Designing a minibinder against a phage gp6-like connector protein

The target is a phage gp6-like head-tail connector protein from Alphaproteobacteria. Its site is mostly helical, with neighboring loops and a short stretch of strand.

Target sequence: MALILETAAVVEPVTLNDVKNYLKIDHSFEDTLIASMITAARVQLETRLGRAFLRQLWSLYLDILPYDNIICLTVNPVISIEHVAEIDEVAVYQNVDVDDYVYDIKSDPAHLKIIRPLPKIYSEYSGLRVQFWAGYGPAASDVPAPIVQAILHLVAFWHENRGPIASGEIHQIPHVILDMIAPFKKIHI

The binder has 91 residues and meets the site chiefly through its second and third helices.

Starting binder: SIAERYYEAFFEELGEAFDKHFDSKEQKDEFREMFEMFKQIYFGGDEDDEEALIALTALLASLQVQYGKLNEEINRILTRLIAEVNRELRR

The two are predicted to dock like this:
């Protein structure tokens, strides 16, 4: 099973100016570093939560189909299914007819079911691909406010703590940030 | 710790790649500053390898956004390293 980002979001949920205003920074020497911190904070929280914050295109590659033919989509919320494709005998992906699968993207996690028996797996690796759009929307304003605040606070935490730390003790993500994002964490068994 | 070994190995490999492909001292200094900051925050007496590996994935992704368009070899290295960390996270 492989998960590949095909099309990244075009903006960040938090801008450089948002961070600079929050930290009261009036110079530009650290602009590149702060921009890097914004991206790192977004990706860290996306990874922790199993979510896309802004609209992005993902491909999920499966080696084998589960017995019940149900595929859980691993980046949520899912906006739409772009396609389902099966690799053929000449190693070319062919779209599965839209009538041959059903899906529930209102659930979190979203899932998809193949409702026809697939006749043969022609590759032991990546025989099935599901390509889908995920995110809360294309604009920063579509991102839930607690997530935006968590990103802002995480960048601020890093910026304020990036100097030498006495005694070498490492502090984890502050609990206030974890509390902000807790409602967005989904538990999978 | 496993996470600490990943950070140190990746810092060394990326440092060599940055030295090879970028002339700007500013770009190389920014790369090192990000790595040192994450090491300070995520290492110490606590042994939460999952949090440190998630943070490493995020660090690599931010470097890819920042530097991946500037050099295709750097982008390929970062893509591979992100895949290695993701594989470790799934164990």
């Amino acid at each position: 099973m492989a998960l590949i980002l095909e099309t990244a979001a075009v903006v960040e949920p938090v801008t450089l100016n948002d961070v600079k205003n929050y930290l009261k920074i009036d110079h530009s020497f650290e602009d590149t570093l702060i921009a890097s911190m914004i991206t790192a904070a977004r990706v860290q929280l996306e990874t922790r939560l199993g979510r896309a914050f802004l609209r992005q295109l993902w491909s999920l590659y499966l080696d084998i189909l589960p017995y019940d033919n149900i595929i859980c989509l691993t980046v949520n919320p899912v906006i739409s299914i772009e396609h389902v494709a099966e690799i053929d005998e000449v190693a070319v992906y062919q779209n599965v007819d839209v009538d041959d699968y059903v899906y529930d993207i209102k659930s979190d996690p979203a899932h998809l079911k193949i409702i026809r028996p697939l006749p043969k797996i022609y590759s032991e690796y990546s025989g099935l691909r599901v390509q889908f759009w995920a995110g809360y929307g294309p604009a920063a304003s579509d991102v839930p406010a607690p997530i935006v605040q968590a990103i802002l606070h995480l960048v601020a935490f890093w910026h304020e703590n990036r100097g030498p730390i006495a005694s070498g003790e490492i502090h984890q993500i502050p609990h206030v940030i974890l509390d902000m994002i807790a409602p967005f964490k989904k538990i999978h068994i | 710790s496993i996470a600490e070994r990943y950070y140190e190995a990746f810092f060394e490999e990326l440092g060599e790649a940055f030295d090879k492909h970028f002339d700007s001292k500013e770009q190389k200094d920014e790369f090192r500053e990000m790595f040192e900051m994450f090491k300070q925050i995520y290492f110490g007496g606590d042994e939460d390898d999952e949090e440190a590996l998630i943070a490493l994935t995020a660090l690599l992704a931010s470097l890819q956004v920042q530097y991946g368009k500037l050099n295709e070899e750097i982008n390929r290295i970062l893509t591979r390293l992100i895949a290695e960390v993701n594989r470790e996270l799934r164990r």

Every structure and binding effect here is computed; none is measured. Each mutant carries one or more swaps in the binder and is compared with the parent, the best design up to that point.

Is the D46->E mutant predicted to bind more tightly than the parent? No, predicted binding is essentially unchanged, and the swap is not kept. Binder position 46 lies in a loop, where neither aspartate nor the longer glutamate makes a lasting contact with the target. Keeping the charge at such a position probably changes little.

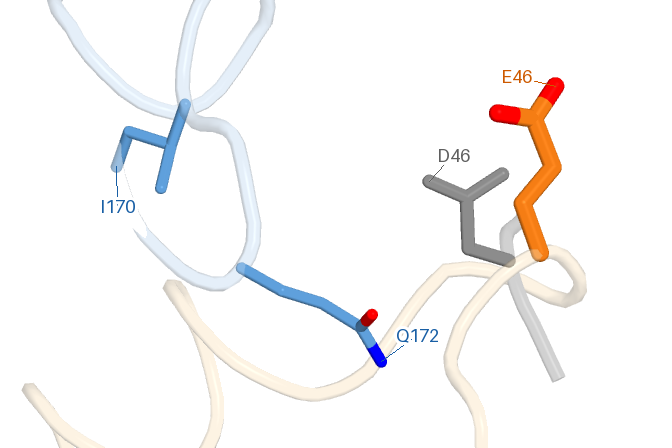
D46->E near target I170 and Q172, with the old side chain in gray, the new one in orange and target residues in blue. Here and below, any dashes link polar atoms that lie close in one sampled model; some don't hold up in repeat predictions, and the text doesn't count them.

Would the M37->G mutant be expected to bind less well than the parent? Yes, far less well. In the parent, binder M37 reaches from helix 2 to pack against the target's own M37, W158 and R162. The mutant has no reliable placement on the target. Glycine removes the whole side chain and tends to destabilize helices, and either effect could contribute.

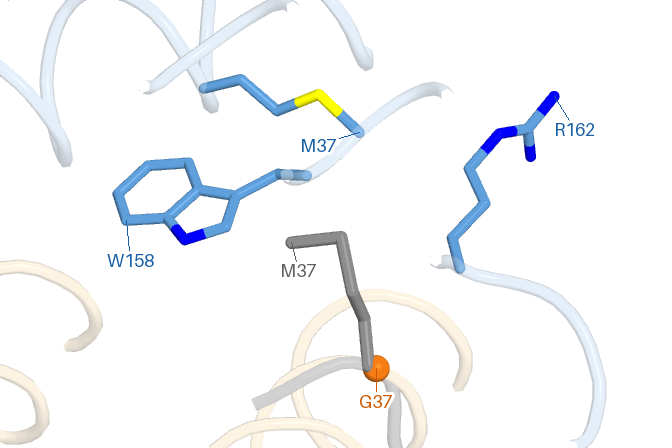
M37->G overlaid on the parent's pose, with target M37, W158 and R162.

Does the mutant with I41->Y, D46->I, I54->K and Q66->D bind less well than the parent in the prediction? Yes, much less well, and its position on the target becomes uncertain. In the parent, binder I41 lies against target W158, and binder I54, in helix 3, against target Q44 and T47. Binder Q66 only grazes the target, and D46 stays clear. A bulky ring and a charge at two nonpolar packing positions are plausible causes, but no one swap can be blamed.

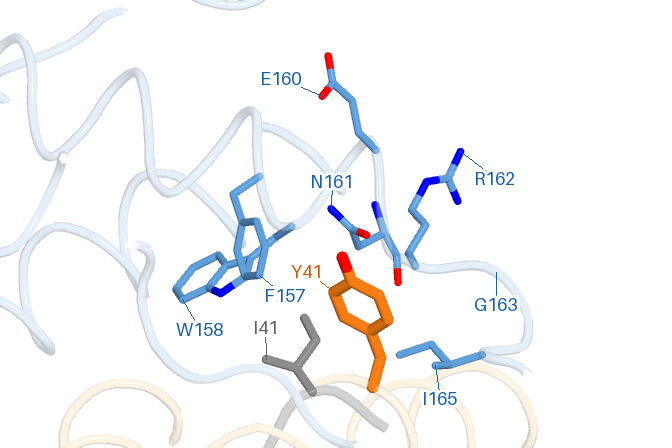
I41->Y overlaid on the parent's pose, with target residues including F157, W158, N161 and R162.

What is the expected outcome of E30->L, M37->R, F38->M and F43->N together? Binding is likely to be severely impaired, and no dependable pose emerges. All four lie in binder helix 2, where E30 rests on target T32, M37 and F38 share target W158, and F43 has no stable target contact. Arginine at 37 would bring a positive charge close to target R162, which may be unfavorable, though the combined swaps leave the cause open.

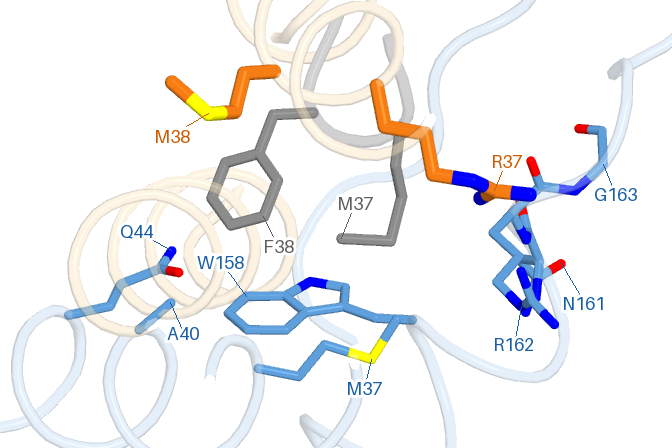
M37->R and F38->M overlaid on the parent's pose, with target residues including M37, W158 and R162.

Is the I41->L mutant predicted to bind more tightly than the parent? Yes, it is, and it becomes the new parent. Binder I41 packs on target W158 and forms a backbone-to-backbone hydrogen bond with target H171. Leucine gives up that bond but lies against both F157 and W158 of the target. Because it branches farther from the backbone, it may fit these aromatic rings better, and it also generally suits a helix better than isoleucine does.

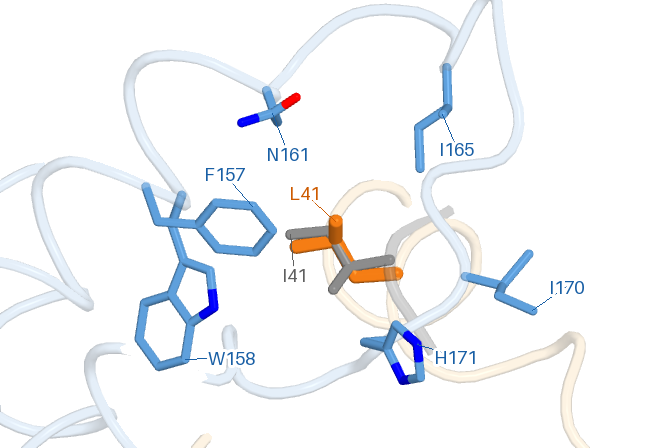
I41->L with target residues including F157, W158, I170 and H171.

Would the A61->I mutant be expected to bind less well than the parent? Yes, by a wide margin. Binder position 61, in helix 3, touches target V43 both before and after, so the contacts alone do not explain the drop. There may be room for a methyl group here but not for a larger, branched side chain.

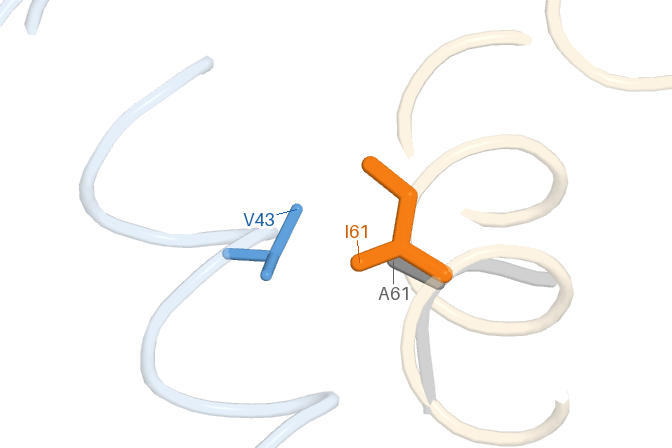
A61->I with target V43.

Does the R90->S mutant bind less well than the parent in the prediction? Yes, far less well, with no trustworthy pose. Binder R90, near the end of helix 4, leans on target L3. Arginine's long stem can act as a nonpolar packing surface, and serine is probably too short to replace it, although that is a large effect for so small a contact.

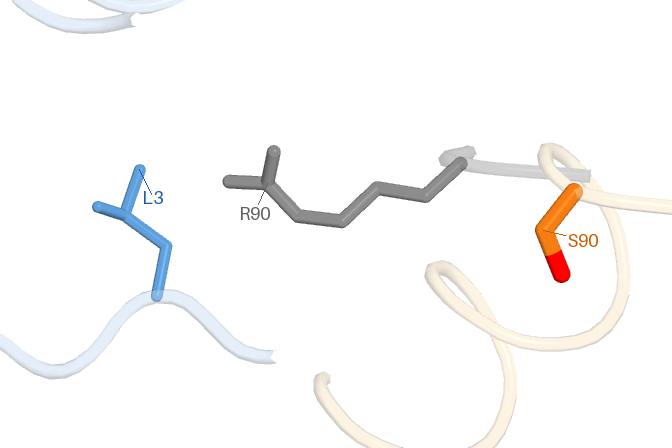
R90->S overlaid on the parent's pose, with target L3.

What is the expected outcome of E51->D? Binding is likely impaired relative to the parent. Binder E51, in helix 3, forms a salt bridge with target R48, and aspartate forms it too. The shorter side chain may reach it with poorer geometry or sit less comfortably in the helix, but the contacts do not settle this.

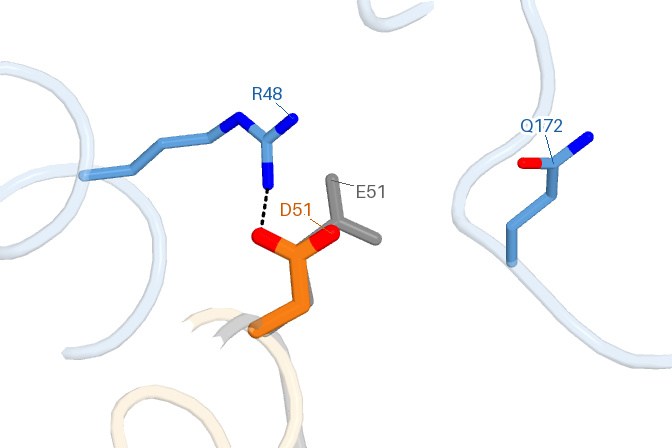
E51->D with target R48 and Q172.

Is the F38->M mutant predicted to bind more tightly than the parent? No, predicted binding is much weaker. Methionine still touches target W158, as binder F38 does from helix 2. A flexible chain presumably cannot match the broad, rigid face that a phenyl ring offers the tryptophan.

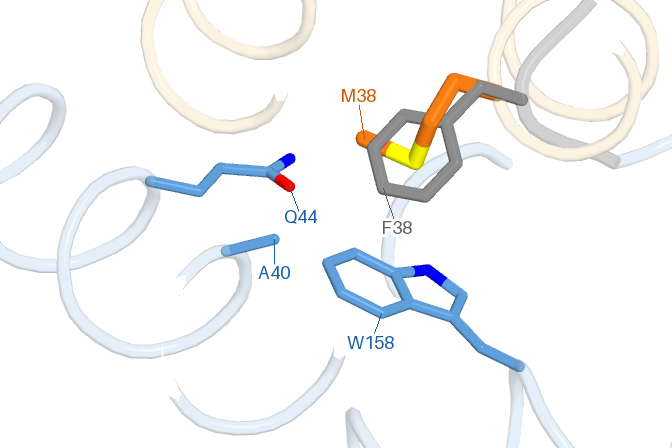
F38->M with target A40, Q44 and W158.

Would the F38->S mutant be expected to bind less well than the parent? Yes, far less well, and it no longer settles convincingly on the target. Replacing the ring with a small polar group probably leaves a gap beside target W158. Together with the methionine result, this suggests that both size and shape matter at binder position 38.

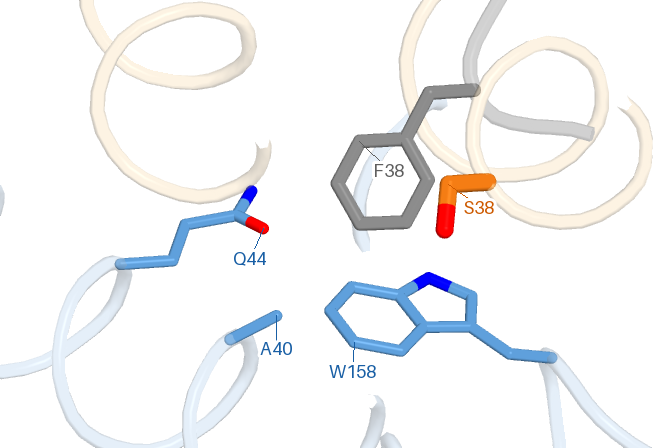
F38->S overlaid on the parent's pose, with target A40, Q44 and W158.

Does the mutant with E33->S, F38->R, Y42->D and L59->R bind less well than the parent in the prediction? Yes, much less well, and its pose is unresolved. In the parent, binder E33 pairs with target R162, F38 packs on target W158, Y42 hydrogen-bonds to target Q44 and touches Q172, and L59 brushes target A40. Losing the phenylalanine might be enough, given the single swaps there, but the removed acid and the three new charges may also count.

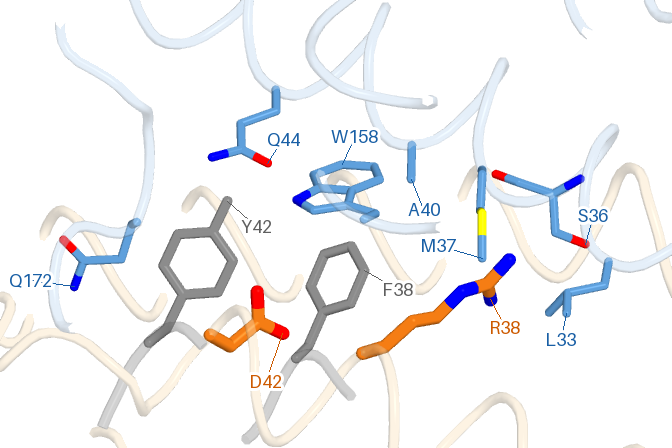
F38->R and Y42->D overlaid on the parent's pose, with target residues including A40, Q44, W158 and Q172.

What is the expected outcome of E33->I, M37->L, A55->I and Y67->F together? Binding is likely to be greatly impaired, and the binder shifts on the target. Binder I33 cannot keep the salt bridge to target R162, while L37 still meets target M37 and W158 but trades R162 for I165. Binder I55 and F67, replacing residues that scarcely reach the target, pack on target T47 and T32, and binder N86 gains target I4. However, the binder's F38, Y42 and E51 lose their links to target W158, Q44 and R48. The added nonpolar contacts apparently do not make up for those lost.

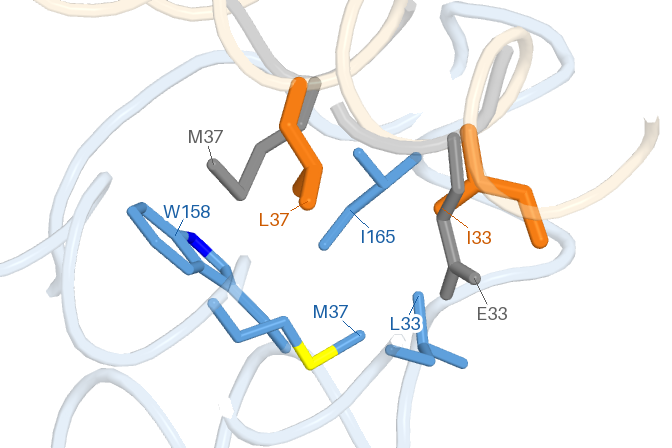
M37->L and E33->I with target L33, M37, W158 and I165, the parent overlaid on the mutant's pose.

Is the mutant with Y42->F, D48->E, S62->A and R90->S predicted to bind more tightly than the parent? No, predicted binding is far weaker, and the pose moves. Lacking the hydroxyl, binder F42 drops the hydrogen bond to target Q44 and lies on target A40 and W158. Binder A62 keeps target S36 but not T39 or A40, S90 lets go of target L3, and loop position 48 remains out of contact. Binder L41 gains target R162 and Q66 bonds to target S36, but binder E30, E33 and M34 lose target T32, R162 and L33. R90->S is harmful alone, so the other swaps cannot be judged from this.

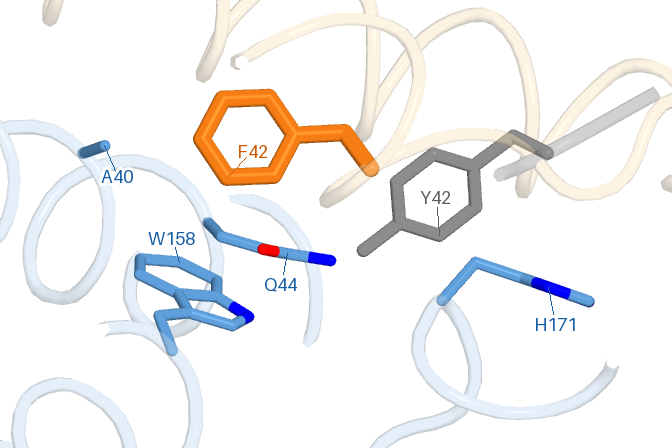
Y42->F with target A40, Q44, W158 and H171, the parent overlaid on the mutant's pose.

Would the mutant with Y42->Q, T57->N, Q66->S and R90->L be expected to bind less well than the parent? No, it would be expected to bind better, and all four swaps are carried forward. Binder Q42 only skims target Q44 and H171, so the tyrosine's hydrogen bond appears dispensable in this setting. In helix 3, N57 hydrogen-bonds to target T47 where threonine hardly touched V43, and S66 bonds to target S36 where glutamine packed on T32 and S36. Binder L90 moves from target L3 onto M1 and A2, consistent with a need for nonpolar bulk there. Binder I54 also gains target R48, while S62 stops packing on target S36. The credit belongs to the swaps as a group.

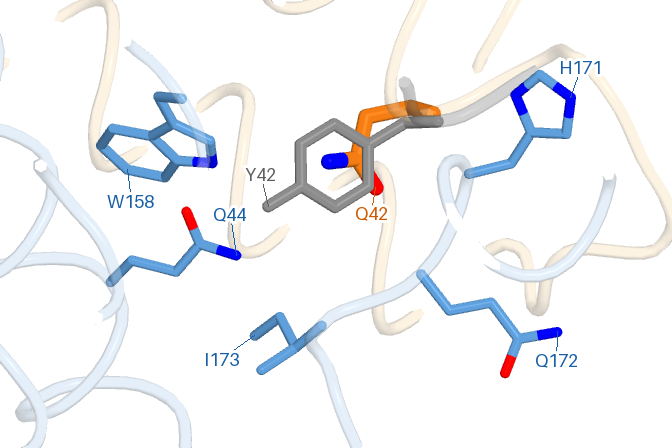
Y42->Q with target residues including Q44, W158, H171 and Q172.

Does the F38->Y mutant bind less well than the parent in the prediction? Yes, far less well. Both rings pack on target A40 and W158, and binder E47 even picks up target H171, so the contacts give no clear reason. The added hydroxyl may be crowded or buried without a partner, in a space that seems closely fitted to phenylalanine.

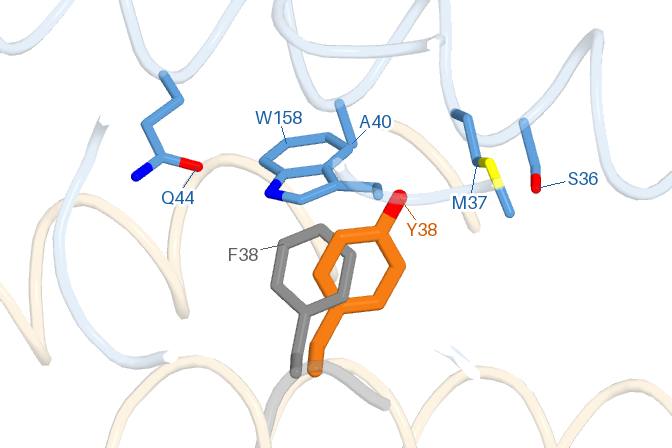
F38->Y with target residues including M37, A40, Q44 and W158.

What is the expected outcome of Q40->R? Binding is likely improved relative to the parent, and the swap is kept. Binder Q40, in helix 2, makes only glancing contact with target R162, G163 and H171. Arginine hydrogen-bonds to the backbone of target N161 and R162, and binder M34 gains packing on target M37. These backbone groups lie at the end of a target helix, where exposed carbonyl oxygens probably suit a long, positively charged donor.

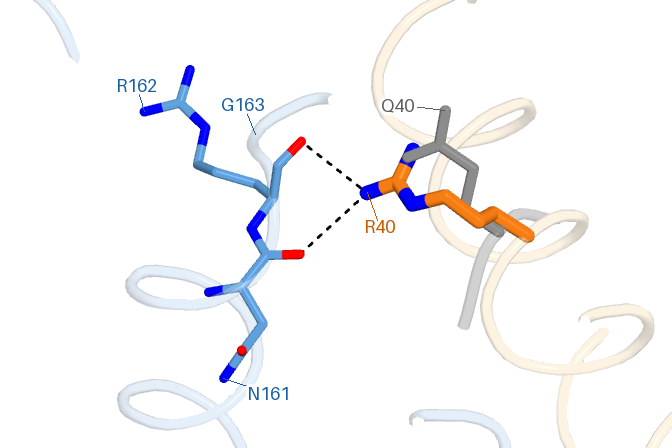
Q40->R with target N161, R162 and G163.

That mutant is the best design overall and is predicted to bind far better than the start, with a confidently modelled interface. It carries Q40->R, I41->L, Y42->Q, T57->N, Q66->S and R90->L.

Final binder: SIAERYYEAFFEELGEAFDKHFDSKEQKDEFREMFEMFKRLQFGGDEDDEEALIALNALLASLQVSYGKLNEEINRILTRLIAEVNRELLR

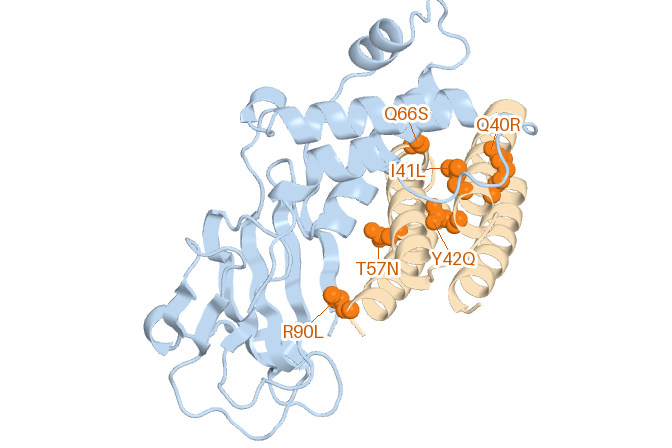
The whole final complex, with the target in pale blue, the binder in pale orange and side chains that differ from the start as orange spheres.

The predictions favor a nonpolar center on binder helix 2, with M37 and F38 against target W158 and M34 against target L33 and M37. They prefer leucine to isoleucine at binder 41, which rests on target I170 in the final model. On helix 3, binder I54, A58, A61, S62 and V65 follow the target helix from T39 to T47, and position 61 does better small. Binder 90 appears to need a side chain long enough to pack on the target's first residues.

Around this center, the favored design places glutamates at binder 33 and 51, opposite target R162 and R48, and arginine at binder 40 for the backbone of target N161 and R162. Binder N57 and S66 supply hydrogen bonds to target T47 and S36, though neither is tested alone. The predictions argue against glycine at binder 37, methionine, serine or tyrosine at 38, aspartate at 51, isoleucine at 61 and serine at 90. Several of those swaps keep their contacts, so touching the same target residues is not enough to preserve predicted binding.